The target is a bacterial protein containing a NifU N-terminal domain, a fold associated with the assembly of iron-sulfur clusters.

Target sequence: MDRQLQIQILLDHYERPRHRGALEEADVRMPGGNPGCGDVVTIHLKGAEDHSHIEDVTYEGEGCTISMAAASMILEEVHEKNLTMDEVLRMDYNEMIDKLGRQIVASRPKCATLGLGTLKAAIRKYQKDRRLDAAGVERPDSGDGLVFGEGAEEAARRDRE

The starting design is an 82-residue minibinder: SRREFLRAFDAFLDRFAKIDSDDEEISLLSDFISEYDSEFSFLLRPLLELEGDFTKEDFEFAFRFLKRRFERRFRDDDDDDD

This is the structural model for those sequences.
């Protein structure tokens, strides 16, 4: 992809974020953050009736340009392609970094992966909650901690290969 | 005013284009952002976060893109034609 096009896309998503805002009827609200940079993002996820497709998903947050733009880009892709929850869980952090522009975001992989990592965590909680509901088991208290760093470490390992 | 900012930004762009040192480029950008922190700097601050991977050409492209977006915002909020 052309470097100037990657820069334009990143800045466009930062300035005109897609799907940013709270979702009042969300099934899951998942806060995520990056230790050391202070970025936070909250994913609001509502599952479709089949519990496999996403009815709606939004994000809120405060953070650097890369983390906010990456969240906007991921949510745009999810909506435009009507991705299932399992498809999102299979998304490769390295492919997402490549879409952002690997050389453009090279110094900040934690920022680049925060949105996708938090979305995956939200989906895992959604799917767990649905399995517990189907089995008649009372849900444990949802965690109120931030999701940290998963994608950045995975991406760094693959880059060294 | 927004017109004063746009004139200052154009002057900044002209100075930025003439600098041949990466350290001077980042310093000039940081000084400009500090001067205009309250109104436009949130659009320019991302560029400081990307500095390690940007060439001068990348910065100049980004500046022109943000300027066009800034001009649209001001046209919507402030009618300079009155």
């Amino acid at each position: 992809m052309d470097r100037q096009l990657q820069i334009q896309i990143l800045l466009d998503h930062y300035e005109r974020p897609r799907h940013r805002g709270a979702l009042e009827e969300a099934d899951v609200r998942m806060p995520g953050g990056n230790p050391g940079c202070g970025d936070v993002v909250t994913i609001h996820l509502k599952g479709a009736e089949d519990h496999s497709h996403i009815e709606d998903v939004t994000y809120e947050g405060e953070g650097c340009t890369i983390s906010m733009a990456a969240a906007s880009m991921i949510l745009e892709e999810v909506h435009e392609k009507n991705l299932t929850m399992d498809e999102v869980l299979r998304m490769d952090y390295n492919e997402m970094i490549d879409k952002l522009g690997r050389q453009i975001v090279a110094s900040r992989p934690k920022c680049a992966t925060l949105g996708l990592g938090t979305l995956k965590a939200a989906i895992r909680k959604y799917q767990k909650d649905r399995r517990l509901d189907a089995a008649g088991v009372e849900r444990p208290d949802s965690g109120d901690g931030l999701v940290f760093g998963e994608g950045a470490e995975e991406a760094a390992r693959r880059d060294r290969e | 005013s927004r017109r004063e900012f746009l004139r200052a930004f154009d002057a900044f762009l002209d100075r930025f284009a003439k600098i041949d040192s990466d350290d001077e480029e980042i310093s000039l950008l940081s000084d400009f952002i500090s001067e205009y922190d309250s109104e436009f700097s949130f659009l320019l601050r991302p560029l400081l976060e990307l500095e390690g991977d940007f060439t001068k050409e990348d910065f100049e492209f980004a500046f022109r893109f943000l300027k066009r977006r800034f001009e649209r915002r001001f046209r919507d909020d402030d009618d300079d034609d009155d």

The site runs along the target's first helix, where R3, Q4, I7, Q8, L10, L11, D12, Y14 and E15 lead into the loop residue R16. Alongside lie the target's helical T65, I66 and I104 and its loop residues C64, S107 and R108. The binder meets this surface with helix 3, helix 4 and the loop between them.

All structures and outcomes here are computed by a structural model, so they are plausible predictions that no measurement has verified. Each trial mutates the parent, the best design up to that point.

## Trial 1: P46G

The first mutation is P46G, in binder helix 3, where the proline rests against target Y14 and T65. The variant is a better predicted binder and becomes the parent.

G46 makes a backbone hydrogen bond to target T65. Binder F42 and L43 now reach target Y14, and L47 reaches target L11, while binder R69 stops packing on target R16. Removing the proline ring frees a backbone NH and clears space, which probably lets the helix settle closer to the target.

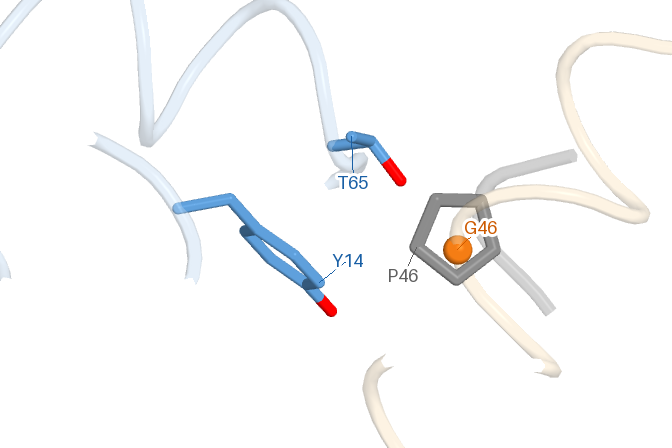
P46G near target Y14 and T65, with the old side chain in gray, the new one in orange and target residues in blue. Each close-up shows one of several predicted models, with close polar atoms joined by dashes; the text goes by what most predictions agree on, which may be fewer bonds.

## Trial 2: F65P

F65P replaces a phenylalanine in binder helix 4 that lies against target Q8 and L11. The result is a much poorer predicted binder, and F65 stays.

The model can no longer place the binder with confidence. Proline takes away a broad nonpolar surface and also interrupts the helix's backbone hydrogen bonding, and either could be responsible.

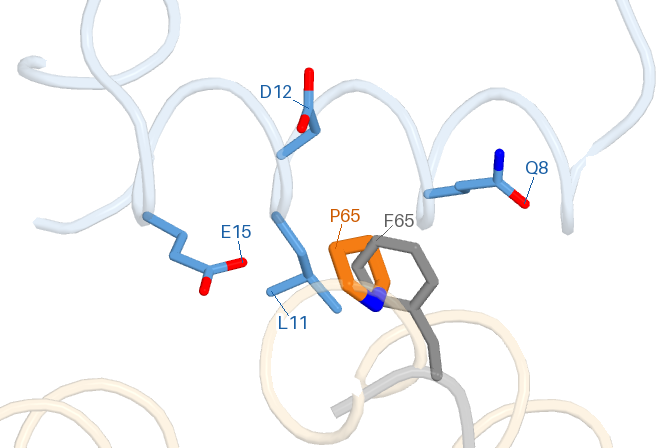
F65P overlaid on the parent's pose, with target Q8, L11, D12 and E15.

## Trial 3: F61L

One turn earlier in helix 4, F61L changes the ring that covers target Q4, I7 and Q8. This variant is a far poorer predicted binder and is dropped.

No reliable binding arrangement emerges. Leucine is hydrophobic and comfortable in a helix, so the likely problem is size and shape: it cannot spread across the target helix as a flat aromatic ring can.

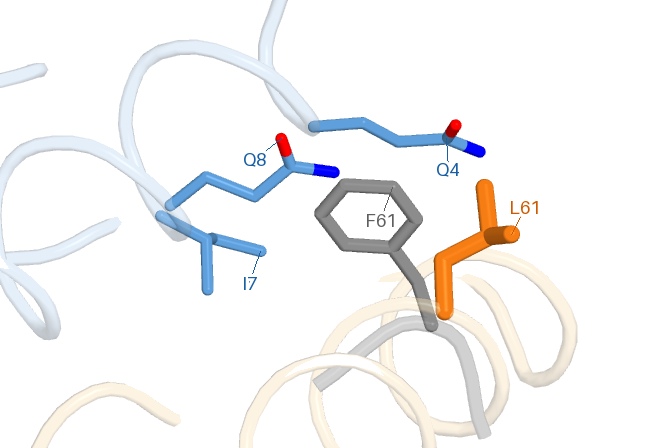
F61L beside target Q4, I7 and Q8.

## Trial 4: L47I

L47I alters the helix 3 leucine that touches target L11. Predicted binding is essentially unchanged, so the parent keeps L47.

Isoleucine makes the same contact, and binder F42 picks up target E15. The exact shape of the side chain at position 47 seems to matter little.

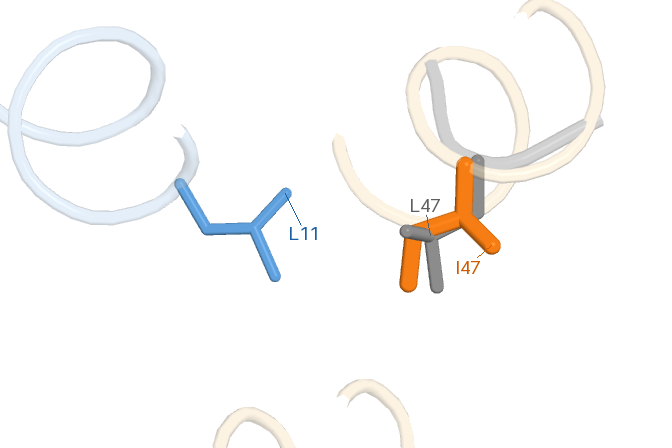
L47I next to target L11.

## Trial 5: F54Y

F54Y adds a hydroxyl to the ring in the binder's loop that sits on target I7. That makes a much poorer predicted binder, and the mutation is discarded.

The docking becomes uncertain, leaving no new contacts to interpret. Plausibly the ring occupies a snug, nonpolar spot, where a hydroxyl would either clash or be buried without a hydrogen-bonding partner.

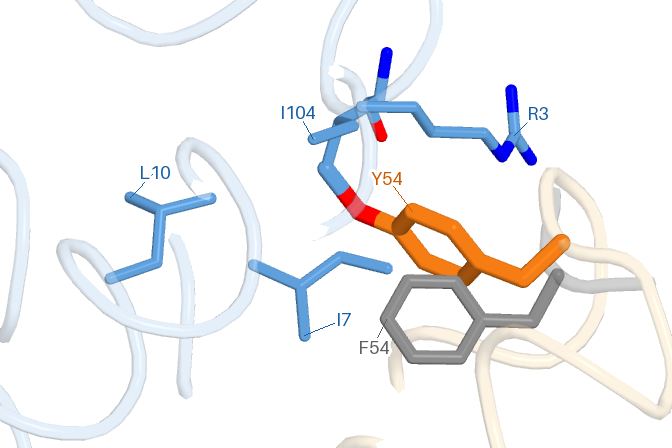
F54Y among target R3, I7, L10 and I104.

## Trial 6: F42R

In helix 3, F42R puts arginine in place of a phenylalanine that leans on target Y14. The variant is a poorer predicted binder and is not kept.

R42 only grazes the tyrosine, and binder E49 loses its hydrogen bond to the side chain of target T65. A flexible, charged residue is probably a weak substitute for ring-to-ring packing, and the effect on E49 suggests that F42 helps seat the helix.

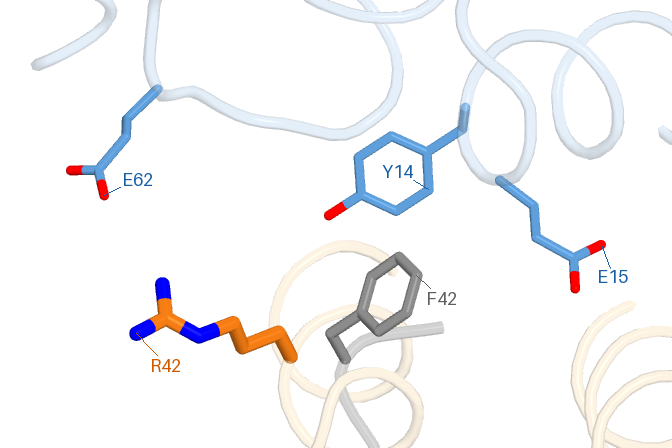
F42R near target Y14, E15 and E62.

## Trial 7: L6F + L43P + L50N + D53S

This trial combines L6F + L43P + L50N + D53S. Binder L6, in helix 1, has no lasting contact with the target. In helix 3, L43 touches target Y14 and E15, and L50 touches target I66. In the loop, D53 lies against target I104 and hydrogen-bonds to target S107 and, through its backbone, to target R3. Together the mutations give a poorer predicted binder, so the parent stands.

F6 stays clear of the target. P43 keeps Y14, adding a backbone hydrogen bond, but loses E15, and N50 only brushes target T65 and I66. S53 retains the hydrogen bonds of the aspartate and adds one to the backbone of I104. Binder L47 leaves target L11, while binder E49 loses its hydrogen bonds to target T65 and comes near the like-charged target D39. Helix 3 seems to sit less well, though no single mutation can be blamed.

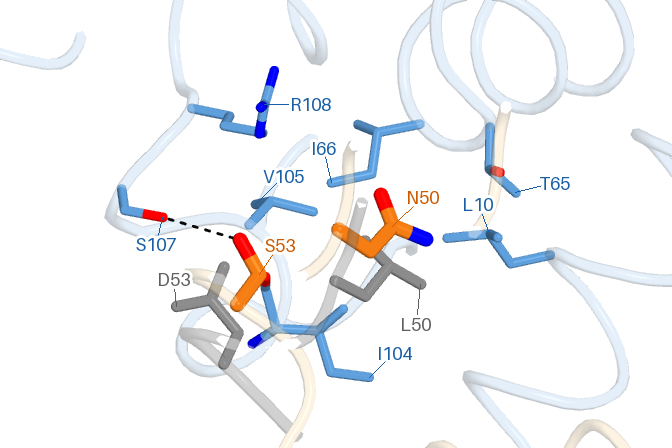
D53S and L50N, with target T65, I66, I104, S107 and R108.

## Trial 8: D53V

D53V changes only the loop aspartate, with its packing on target I104 and hydrogen bonds to target R3 and S107. The outcome is a better predicted binder, which takes over as parent.

V53 gives up those hydrogen bonds and nestles against target I104 and R108. Binder F42 gains target E15 and binder L50 gains target T65, while E49 stops packing on target C64 and R69 on target E15. Valine probably suits the isoleucine and the aliphatic stem of the arginine, and it avoids the cost of stripping water from a carboxylate.

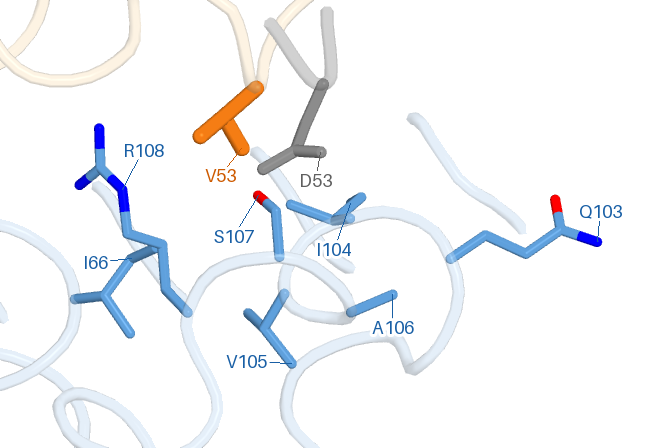
D53V with target I66, I104, S107 and R108.

## Trial 9: D58E

D58E lengthens a helix 4 residue that touches target R3 and I7 and forms a salt bridge with R3. The longer acid makes a poorer predicted binder, and D58 remains.

E58 has the same partners and the same salt bridge, so the contacts do not explain the loss. The extra flexibility may carry a cost, but that is a guess.

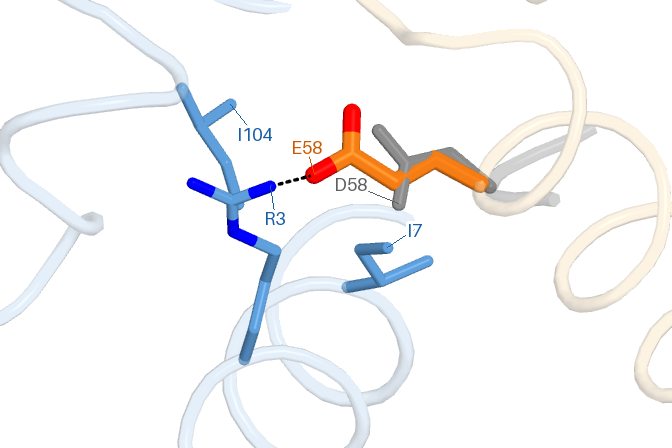
D58E near target R3, I7 and I104.

## Trial 10: L43F + L50M + F65Y + R73N

The mutations here are L43F + L50M + F65Y + R73N. In the parent, L43 contacts target Y14 and E15, L50 contacts target T65 and I66, and F65 contacts target Q8 and L11. R73, in helix 4, forms a salt bridge with target E15 while lying close to the like-charged target R16. The combination is a poorer predicted binder and is set aside.

F43 and Y65 keep their predecessors' partners, M50 holds only I66, and N73 has no stable contact. Binder F42 loses target Y14 and E15, although E49 regains target C64 and binder E51 makes a backbone hydrogen bond to target R108. The lost salt bridge and the lost F42 packing are both reasonable suspects, and this trial cannot separate them.

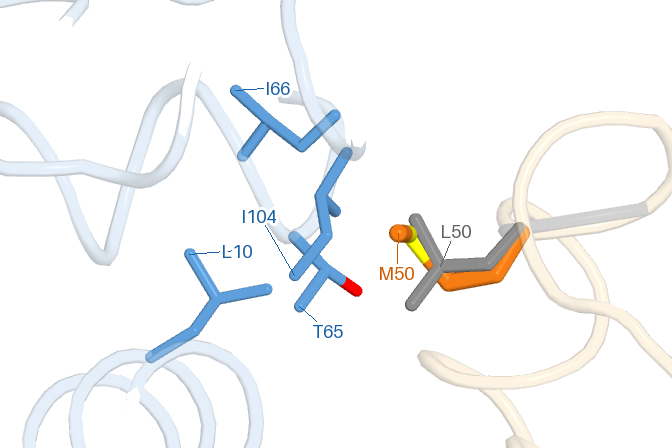
L50M among target L10, T65, I66 and I104.

## Trial 11: L43A + F54E + D58E + R69P

L43A + F54E + D58E + R69P spans the interface. Binder L43 rests on target Y14 and E15, and F54 on target I7 and I104. Binder D58 pairs with target R3 and touches I7, while R69, in helix 4, forms salt bridges with target D12 and E15. What results is a far poorer predicted binder, and none of the mutations is retained.

The model finds no convincing complex. D58E was already unfavorable alone. Beyond that, the variant trims a nonpolar contact, puts a charge against isoleucines and swaps a salt-bridging helical residue for proline, any of which could contribute.

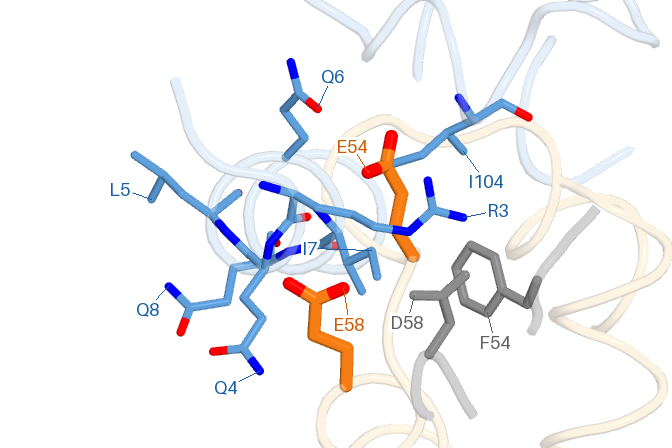
D58E and F54E overlaid on the parent's pose, with target R3, Q4, I7 and I104.

## Trial 12: G52D + T55S + R72E + D76E

G52D + T55S + R72E + D76E alters the binder's loop and the later part of helix 4. G52, R72 and D76 have no persistent target contacts, and T55 only skims target R3. This set yields a better predicted binder, and the whole of it passes into the new parent.

D52 forms a salt bridge with target R108 and E72 forms one with target R16, while S55 and E76 make no lasting contact. Binder V53 gains a backbone hydrogen bond to target R3 but stops packing on R108. There is further reshuffling: binder E49 and R69 regain packing on target C64 and E15 respectively, while L50 loses target T65 and F54 loses target I104. Matching acids to arginines at opposite edges of the site is the likeliest source of the gain, though no mutation here is tested alone.

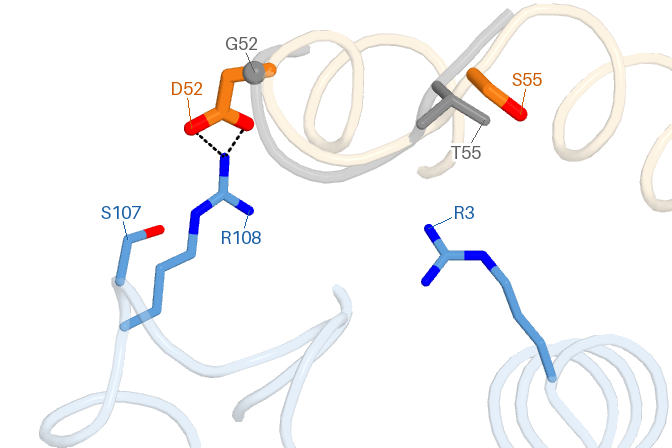
G52D and T55S, with target R3, S107 and R108.

## Trial 13: L43M + L50K + A62T + R69F

Next comes L43M + L50K + A62T + R69F. Binder L43 touches target Y14 and E15, L50 touches target I66, and A62, in helix 4, lightly brushes target I7 and L11. Binder R69 pairs with target D12 and E15 and lies against R16. The variant is a much poorer predicted binder, leaving the parent in place.

Its position on the target is unresolved. Phenylalanine cannot replace the arginine's salt bridges, lysine brings charge to a nonpolar contact, and threonine may crowd the space at position 62. How the damage divides among the mutations is unknown.

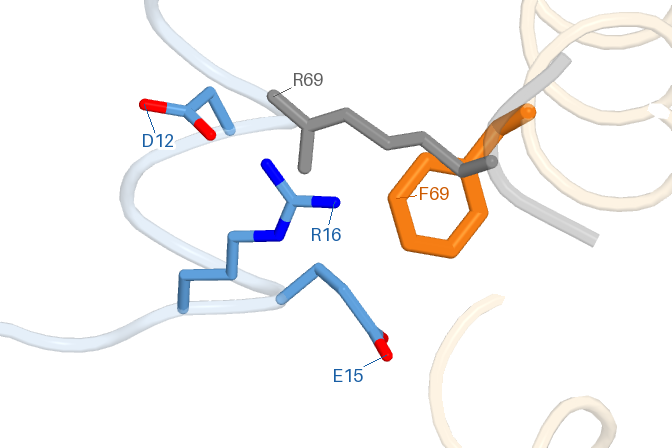
R69F beside target D12, E15 and R16.

## Trial 14: L47T

L47T puts a smaller, more polar residue where the helix 3 leucine meets target L11. The variant is neither a better nor a poorer predicted binder to any clear degree, and L47 is retained.

T47 makes only glancing contact with L11. Taken with L47I, this suggests that the packing at position 47 contributes little.

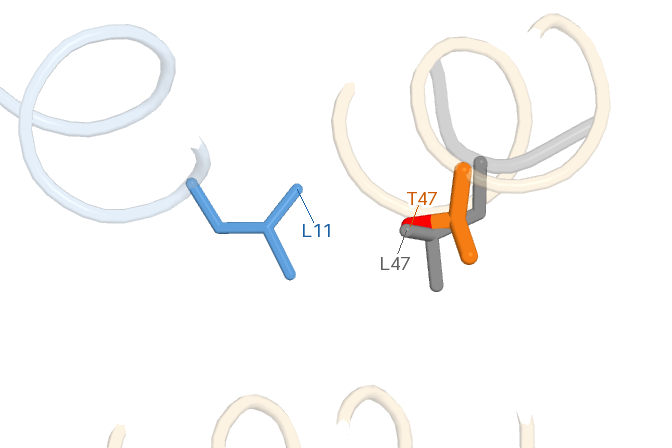
L47T next to target L11.

## Trial 15: R73F

R73F replaces the helix 4 arginine that forms a salt bridge with target E15 and sits near target R16. The change gives a poorer predicted binder and is not carried forward.

F73 finds no steady partner, just as N73 found none in trial 10. The attraction to E15 apparently outweighs any repulsion from R16.

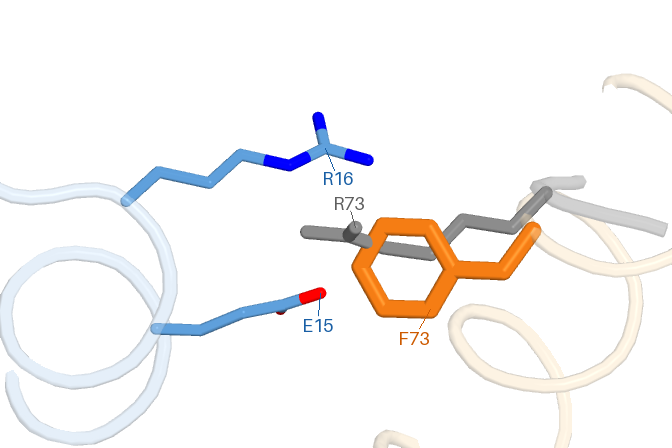
R73F near target E15 and R16.

## Trial 16: L43I

L43I changes the branching of the helix 3 leucine that lies on target Y14 and E15. As a predicted binder the variant is on a par with the parent, which keeps L43.

I43 holds E15 but no longer packs on Y14. That contact seems dispensable here, perhaps because binder F42 still covers the tyrosine.

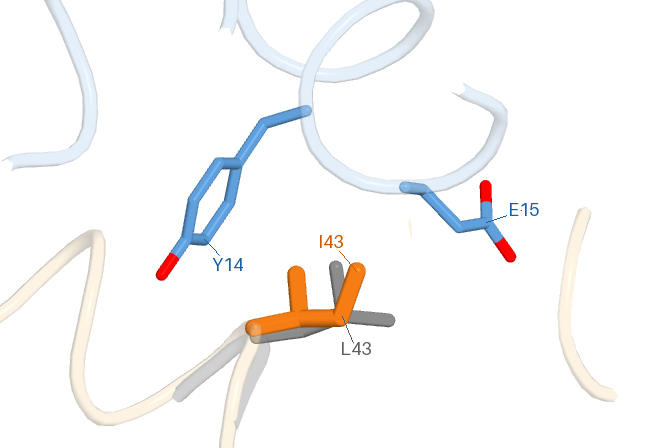
L43I beside target Y14 and E15.

## The final design

The best design overall comes from trial 12 and carries P46G + G52D + D53V + T55S + R72E + D76E. It is a much better predicted binder than the starting design, and its modelled interface is confident.

Final sequence: SRREFLRAFDAFLDRFAKIDSDDEEISLLSDFISEYDSEFSFLLRGLLELEDVFSKEDFEFAFRFLKRRFEERFREDDDDDD

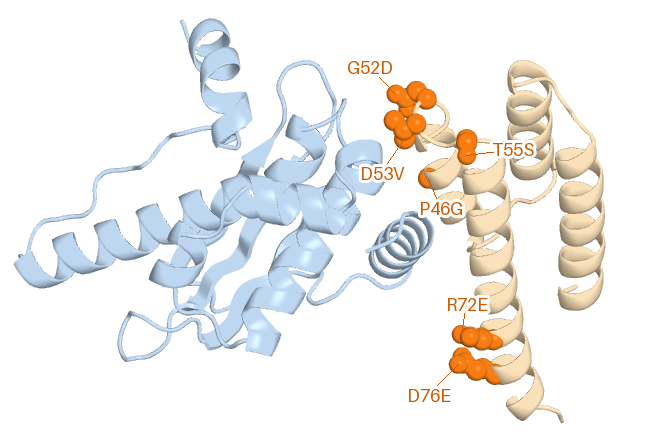
The whole final complex, with the target in pale blue, the binder in pale orange and the side chains that differ from the start as orange spheres.

The predictions favor a row of phenylalanines along the target's first helix: binder F54 on I7, F61 across Q4, I7 and Q8, F65 on Q8 and L11, and F42 on Y14. Near target T65 they favor glycine at binder position 46, with binder E49 hydrogen-bonding to the threonine. At position 53, beside target I104, valine does better than aspartate. Leucine at 50 covers target I66, though it was only ever changed along with other residues. Position 47 tolerates isoleucine or threonine, and position 43 tolerates isoleucine.

Around this core, the predictions favor complementary charges: a short acid at binder position 58 for target R3, and arginines at 69 and 73 for the acidic patch of target D12 and E15. Acids at binder positions 52 and 72, facing target R108 and R16, also look useful, although their support comes from a combined trial.

The predictions argue against prolines in the contacting parts of helices 3 and 4, a hydroxyl on the ring at 54, leucine in place of the ring at 61, arginine at 42, a longer acid at 58, and uncharged replacements for the arginines that reach target E15.